Scientist: How does a small helical binder cover a patch of aromatic and aliphatic side chains while accommodating the charges around it? That is the problem posed by this site on a Pseudomonadota nucleoside 2-deoxyribosyltransferase.

The target sequence is MSEQQRKPVVFIAGPMTGYHNFNREEFNAEARILEDRGFTVLNPAILPDGLRHDQYLQITLAMLAQADAVFLLNGWENSVGATREFDRADELGLLFLYQDWESVSIAVLRKRNPVVEVNHA

The starting minibinder is MTPEEFLELARRRGASEELERFREAADYALNSPDATYSDQAYVYDELERVYEALAASLGGEERKAARRASFMLAGLIGRRFKRRRRQ

Folding the sequences together gives this model.
């Protein structure tokens, strides 16, 4: 046995504030796709309403710290929260994936993180 | 920092060889009828090399801004690839 069996962990980052239903539909749709492709997904859209913005950020930055990669939704660059998460992911050396080129992003993730190919062995 | 500013900064700060390779890879992947998904993936590898070469001379907030700009550029390129593949 030469490969780890743990699925790679992907955190989804993207805009929430100012979007319809806090953009939960988009987060949930991408989470489903990533799960189907063999990743463990940390999806901030599961968090309940009613927290302060700083409480949400503390939670999502903690989720991010457990990830191997960050999946960027379209519009992330215009979101203060997602930009904070982007900067933190870069500090941590996480792999970045981008929504508009998902299939290429997944191939790059699998090339750069051999653990992703456990199901392949 | 905008994608355009990122490219100009890379040219000025000694990443011009990396930038030339990136431009050649992108031209091939976007314009060649023979281009494949591997050629598209290679464009992103070359963009990463541009960023790494530039980032060696940057610190703090400028490095973070350049990193974000490189991913904005990747998104613009990805939309171009998506458009091409629909045909």
């Amino acid at each position: 046995m030469s490969e780890q069996q743990r699925k790679p962990v992907v955190f989804i980052a993207g805009p929430m504030t100012g979007y319809h239903n806090f953009n939960r539909e988009e987060f949930n749709a991408e989470a489903r796709i990533l799960e189907d492709r063999g990743f463990t997904v940390l999806n901030p859209a599961i968090l309940p309403d009613g927290l302060r913005h700083d409480q949400y950020l503390q939670i999502t930055l903690a989720m991010l710290a457990q990830a191997d990669a960050v999946f960027l939704l379209n519009g992330w660059e215009n979101s203060v929260g997602a930009t904070r998460e982007f900067d933190r992911a870069d500090e941590l050396g996480l792999l970045f994936l981008y929504q508009d080129w998902e299939s290429v992003s997944i191939a790059v993730l699998r090339k750069r993180n051999p653990v992703v190919e456990v199901n392949h062995a | 920092m905008t994608p355009e500013e990122f490219l100009e900064l890379a040219r000025r700060r000694g990443a011009s060889e990396e930038l030339e390779r990136f431009r050649e890879a992108a031209d091939y992947a976007l314009n060649s009828p023979d281009a494949t998904y591997s050629d598209q993936a290679y464009v992103y590898d070359e963009l990463e090399r541009v960023y790494e070469a530039l980032a060696a001379s940057l610190g703090g907030e400028e490095r973070k801004a350049a990193r974000r700009a490189s991913f904005m550029l990747a998104g613009l390129i990805g939309r171009r690839f998506k458009r091409r593949r629909r045909q």

Colleague: The binder meets the site with its third and fourth helices. Every structure and binding effect we discuss is computed, not measured.

Scientist: Does swapping the binder's tyrosine 44 to valine reduce binding?

Colleague: No, predicted binding holds. Either side chain, on the third helix, rests against the target's Trp101, so the ring seems dispensable here. The starting design remains our baseline.

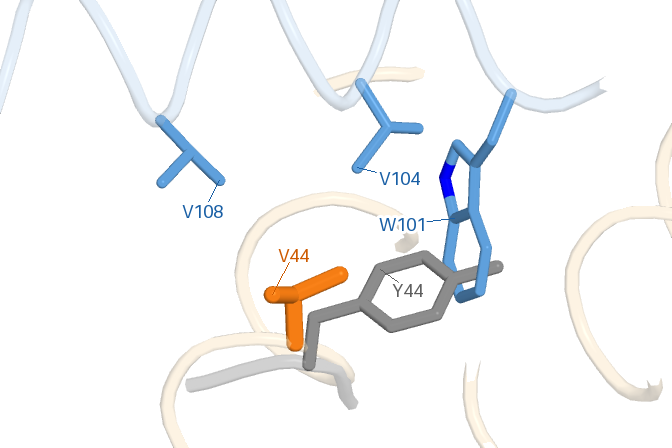
Tyrosine 44 to valine near target Trp101, Val104 and Val108, with the old side chain gray, the new orange and target residues blue. The close-ups each come from a single predicted structure, whose polar contacts are dashed; the text follows the consensus of the predictions, so the two can differ.

Scientist: Any binding benefit from aspartate 45 to proline?

Colleague: None, it's a predicted liability. The binder's Asp45 forms a salt bridge with the target's Arg112. Proline removes the charge and may distort the third helix, and no reliable binding arrangement emerges.

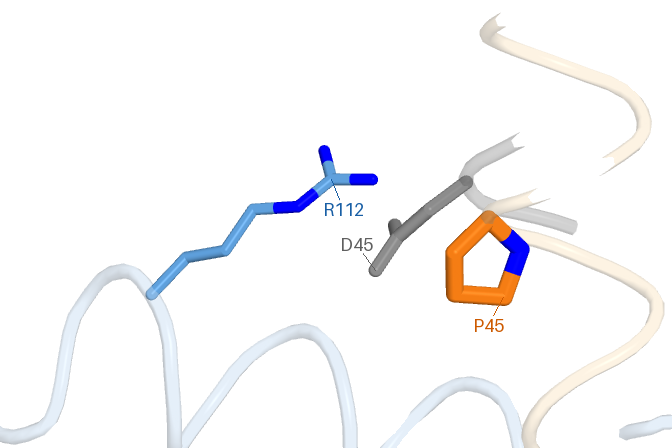
Aspartate 45 to proline near target Arg112.

Scientist: Is binding preserved with aspartate 45 to tryptophan?

Colleague: No, it's predicted to fall, and the binder's placement is again uncertain. Two very different replacements both fare worse, suggesting that the charge pairing matters. Asp45 stays.

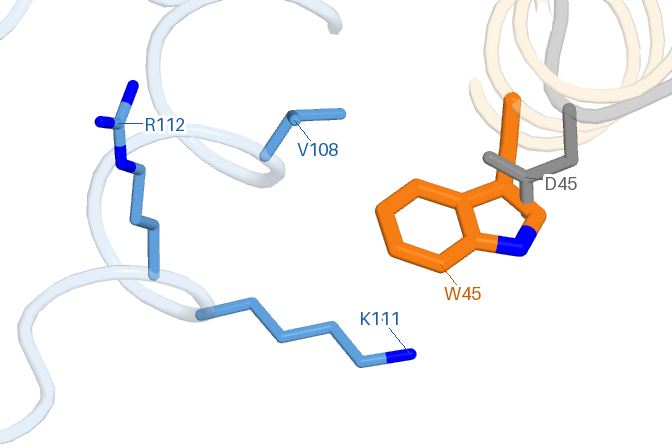
Aspartate 45 to tryptophan near target Val108, Lys111 and Arg112.

Scientist: Would a variant with arginine 68 to glutamine and phenylalanine 71 to valine lose grip?

Colleague: No, its modelled grip tightens greatly, making it the new baseline. Both sit on the fourth helix. Gln68 gives up arginine's contact with target Thr83 and salt bridge to Asp87, but still lies against Trp76 and Phe86. Val71 keeps phenylalanine's partners, target Trp76, Phe86 and Phe96, and adds Tyr98. The binder's Gln40 also gains a hydrogen bond to target Trp101. Smaller side chains may let the helices settle better, though this variant can't divide the credit.

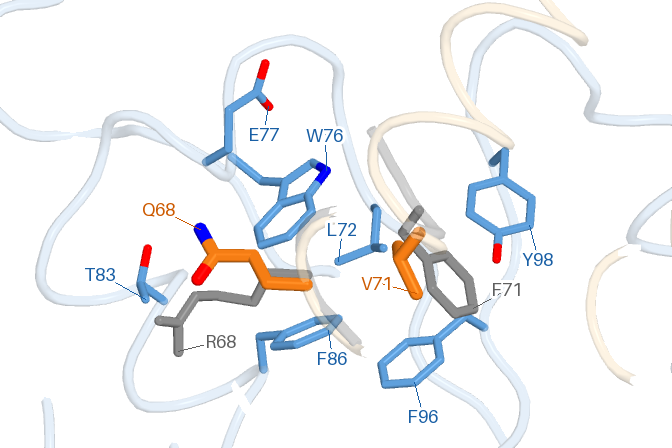
Arginine 68 to glutamine and phenylalanine 71 to valine near target Trp76, Phe86, Phe96 and Tyr98.

Scientist: Would reverting glutamine 68 to arginine bind better or worse than that baseline?

Colleague: Worse, by prediction. The salt bridge to target Asp87 returns, but the binder's Gln40 and Tyr44 lose hydrogen bonds to target Trp101 and the Phe96 backbone, respectively. Glutamine evidently contributes in this setting, and it stays.

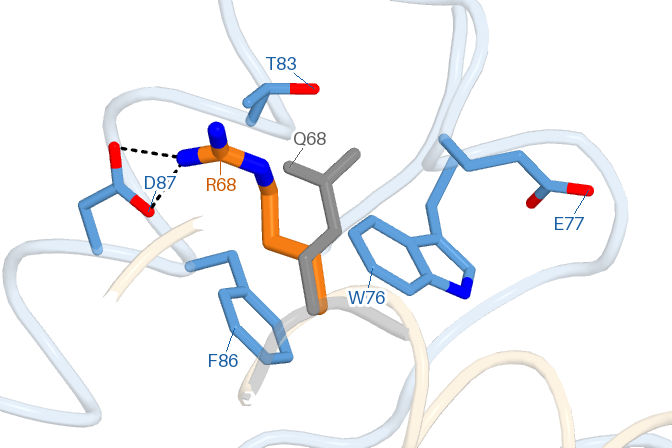
Glutamine 68 to arginine near target Trp76, Thr83, Phe86 and Asp87.

Scientist: Does tyrosine 44 to leucine reduce binding?

Colleague: No, it increases predicted binding. Tyrosine now touches the target's Leu95, Tyr98, Trp101 and Val108 and hydrogen-bonds to the Phe96 backbone. Leucine keeps only Tyr98 and Trp101, while the binder's Gln68 gains a hydrogen bond to target Asp87. Perhaps leucine fits the aromatic surface more comfortably, although valine made no difference in the starting design. This becomes the baseline.

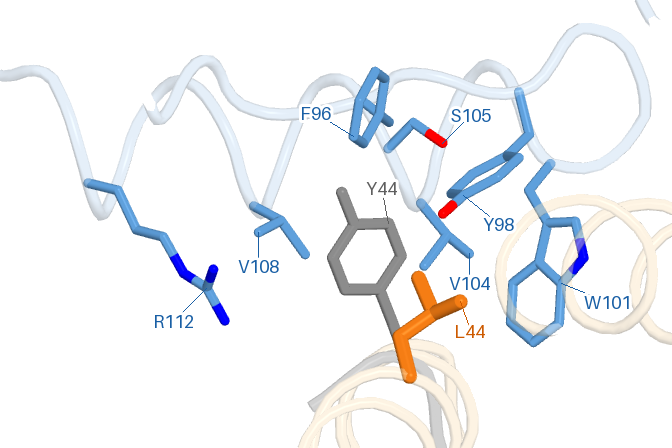
Tyrosine 44 to leucine near target Phe96, Tyr98, Trp101 and Val108.

Scientist: With Leu44 in place, any benefit from glutamine 68 to arginine?

Colleague: No benefit and no harm is predicted. A salt bridge replaces the hydrogen bond to target Asp87, and contact with Thr83 is added, apparently an even trade. We keep glutamine.

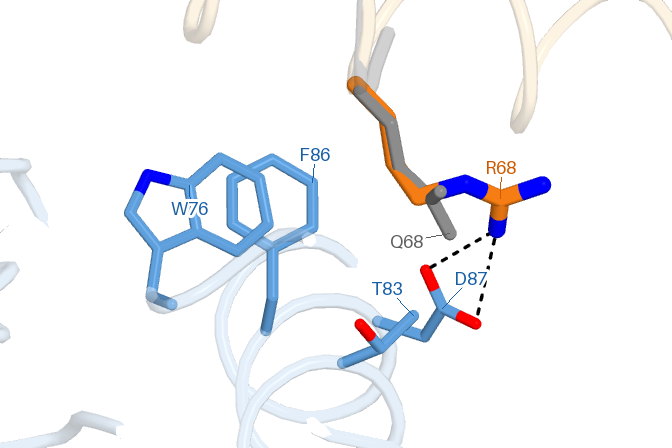
Glutamine 68 to arginine near target Thr83, Phe86 and Asp87.

Scientist: Is binding preserved in the glutamine 40 to leucine variant?

Colleague: Preserved and improved, the prediction says, so it's our new baseline. Glutamine, on the third helix, lies against target Trp101 and Val104, whereas leucine meets Trp101 and Val108. A nonpolar side chain plausibly suits that greasy surface. The binder also shifts: its Tyr37 reaches target Ala107 and Lys111, and its Ala41 reaches Arg112, while its Val43 and Leu44 leave Trp101.

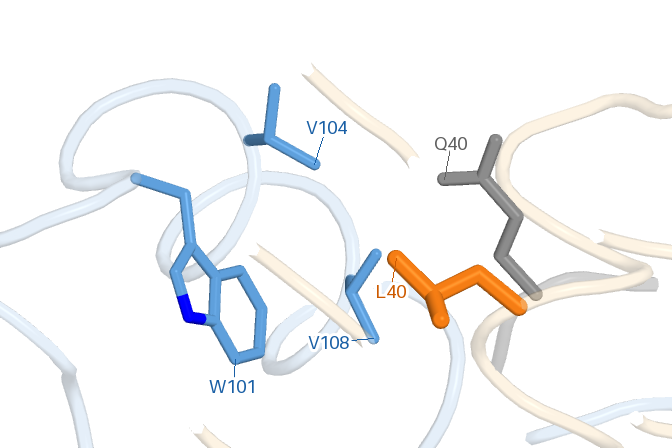
Glutamine 40 to leucine near target Trp101, Val104 and Val108, with the old binder laid onto the new pose.

Scientist: Would tyrosine 37 to leucine, together with glutamine 68 to arginine, loosen the grip?

Colleague: Yes, the computed grip loosens. Tyr37, on the third helix, spans the target's Val104, Ala107, Val108 and Lys111, which leucine only grazes. Arg68 again pairs with target Asp87. This variant alone can't assign the cost, and neither swap is kept.

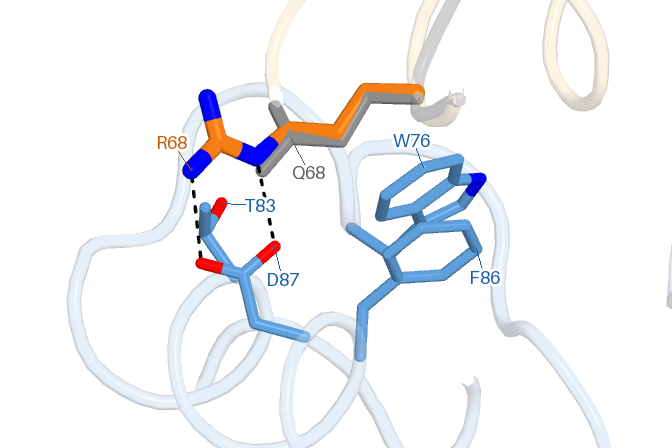
Glutamine 68 to arginine near target Trp76, Thr83, Phe86 and Asp87.

Scientist: Would tyrosine 37 to leucine alone bind better or worse than the baseline?

Colleague: Neither, it's predicted to be about the same. Leucine retains only target Lys111, while the binder's Lys82 picks up Val104. Tyrosine stays, but its broad coverage looks replaceable.

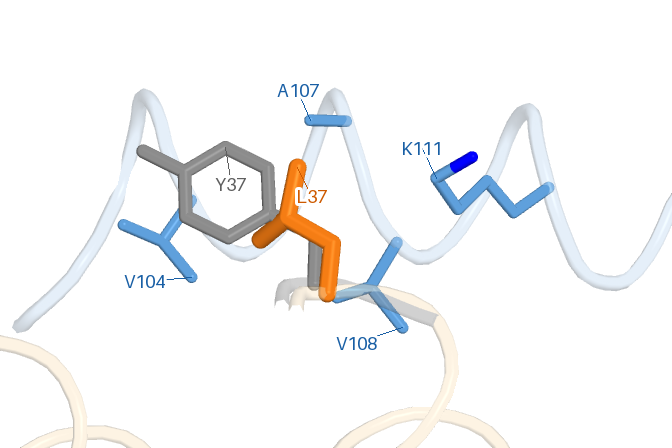
Tyrosine 37 to leucine near target Val104, Ala107, Val108 and Lys111.

Scientist: Does glutamine 68 to arginine alone reduce binding on this baseline?

Colleague: Yes, predicted binding drops sharply, so glutamine stays. The salt bridge to target Asp87 forms, but the binder's Tyr37 loses target Ala107 and Lys111, and its Leu40 loses Val108. The longer side chain may favor a seating that costs the third helix its contacts. Since the same swap was neutral before Leu40, its price seems to depend on the rest of the interface.

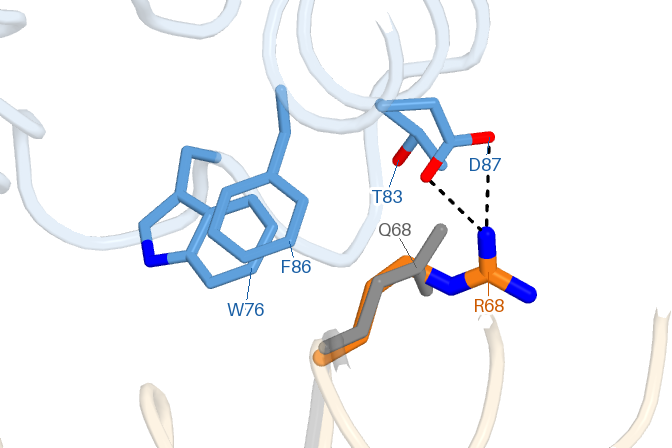
Glutamine 68 to arginine near target Trp76, Thr83, Phe86 and Asp87.

Scientist: Any benefit from glutamine 68 to arginine with valine 71 to isoleucine?

Colleague: None, the pair is a large predicted liability and is dropped. Isoleucine touches the same target residues as valine: Phe86, Phe96 and Tyr98. Arginine makes its salt bridge, and the same third-helix contacts vanish. Arginine alone does similar damage, so we learn little about isoleucine.

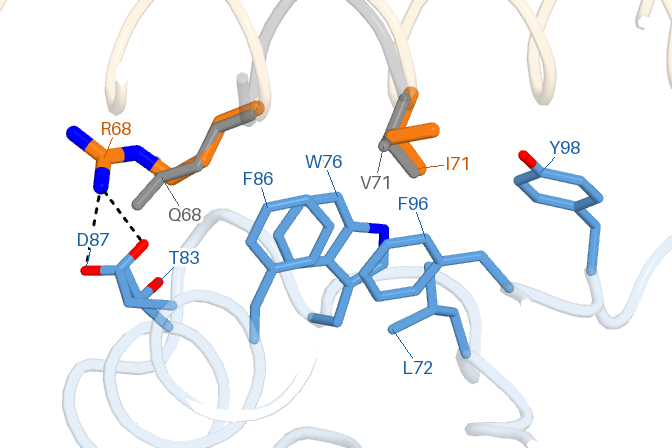
Glutamine 68 to arginine and valine 71 to isoleucine near target Phe86, Asp87, Phe96 and Tyr98.

Scientist: Is binding preserved with glycine 75 to glutamate and leucine 76 to arginine?

Colleague: No, it's predicted to be greatly reduced. Gly75, on the fourth helix, makes a backbone hydrogen bond to target Trp101. Glutamate instead hydrogen-bonds to target Trp76 and touches Tyr98, but brings its negative charge near Glu77. The binder's Tyr37 and Leu40 lose contacts too. Binder position 76 has no lasting target contact either way. Repulsion or crowding at 75 is plausible, though the swaps aren't separated. Neither is kept.

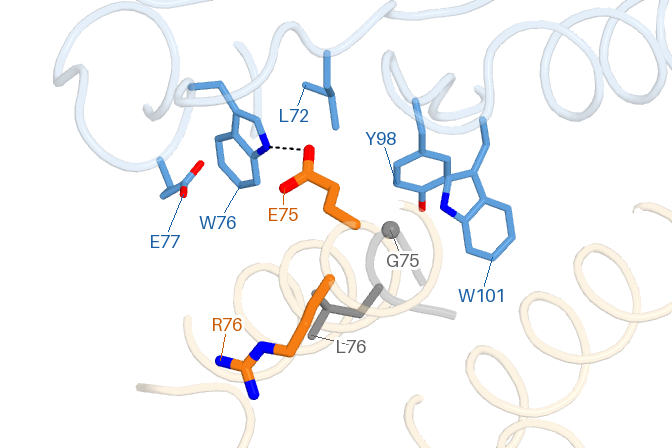
Glycine 75 to glutamate and leucine 76 to arginine near target Trp76, Glu77, Tyr98 and Trp101.

Scientist: Would the alanine 53 to valine variant lose grip?

Colleague: No, its expected grip stays the same. Neither side chain at this third-helix position consistently touches the target. The baseline is unchanged.

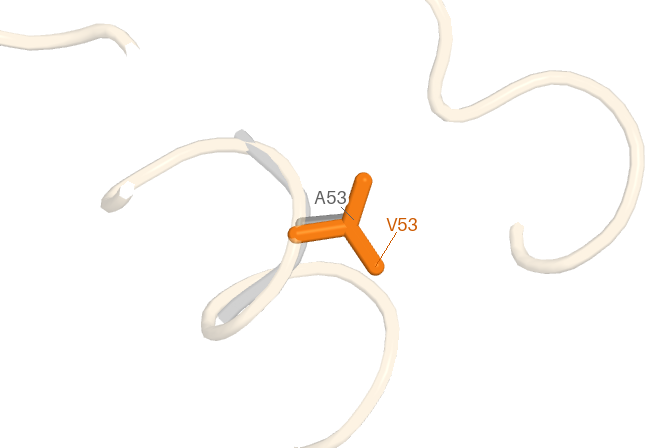
Alanine 53 to valine, with no target residue close enough to draw.

Scientist: Would methionine 72 to alanine bind better or worse?

Colleague: Worse than the baseline, by prediction. Methionine extends from the fourth helix to the target's Trp76 and Glu77. Alanine hardly brushes Trp76, probably leaving that surface poorly covered.

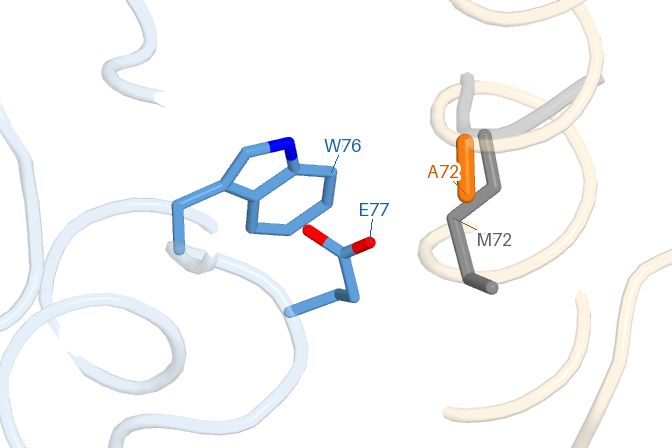
Methionine 72 to alanine near target Trp76 and Glu77.

Scientist: Does methionine 72 to valine reduce binding?

Colleague: Yes, predicted binding falls. Valine still touches target Trp76 and Glu77, but the binder's Tyr37 and Leu40 lose contacts. With both shorter replacements doing worse, methionine's reach and flexibility seem useful, and it stays.

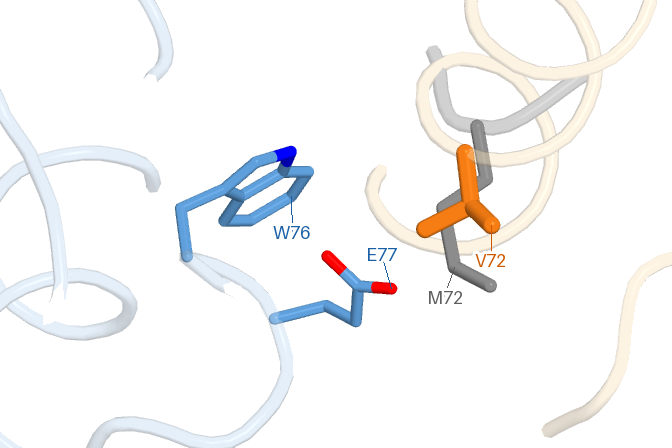
Methionine 72 to valine near target Trp76 and Glu77.

Scientist: Which design is best overall?

Colleague: The one carrying glutamine 40 to leucine, tyrosine 44 to leucine, arginine 68 to glutamine and phenylalanine 71 to valine. It's predicted to bind far better than the start, with a confidently modelled interface.

Its sequence is MTPEEFLELARRRGASEELERFREAADYALNSPDATYSDLAYVLDELERVYEALAASLGGEERKAARQASVMLAGLIGRRFKRRRRQ

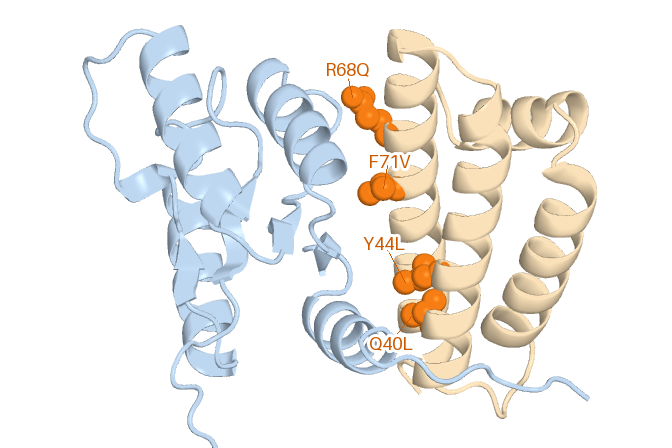
The whole final complex, with the target pale blue, the binder pale orange and side chains that differ from the start as orange spheres.

Scientist: So what does this target want from a binder?

Colleague: The predictions favor moderately sized nonpolar side chains on the third helix: Leu40 against target Trp101 and Val108, and Leu44, which ends up against target Arg112. They also favor Asp45 pairing with that arginine. Position 37 accepts tyrosine or leucine.

On the fourth helix, they favor neutral Gln68 hydrogen-bonding to target Asp87, combined with compact Val71 against target Phe86, Phe96 and Tyr98, and a long Met72 over target Trp76. The binder's Arg67 and Arg79 form salt bridges to target Asp90 and Asp100, though neither is varied.

They argue against proline or tryptophan at 45, shorter side chains at 72, and glutamate at 75 combined with arginine at 76. They also disfavor arginine at 68, whose salt bridge brings no predicted gain and often comes with lost contacts elsewhere.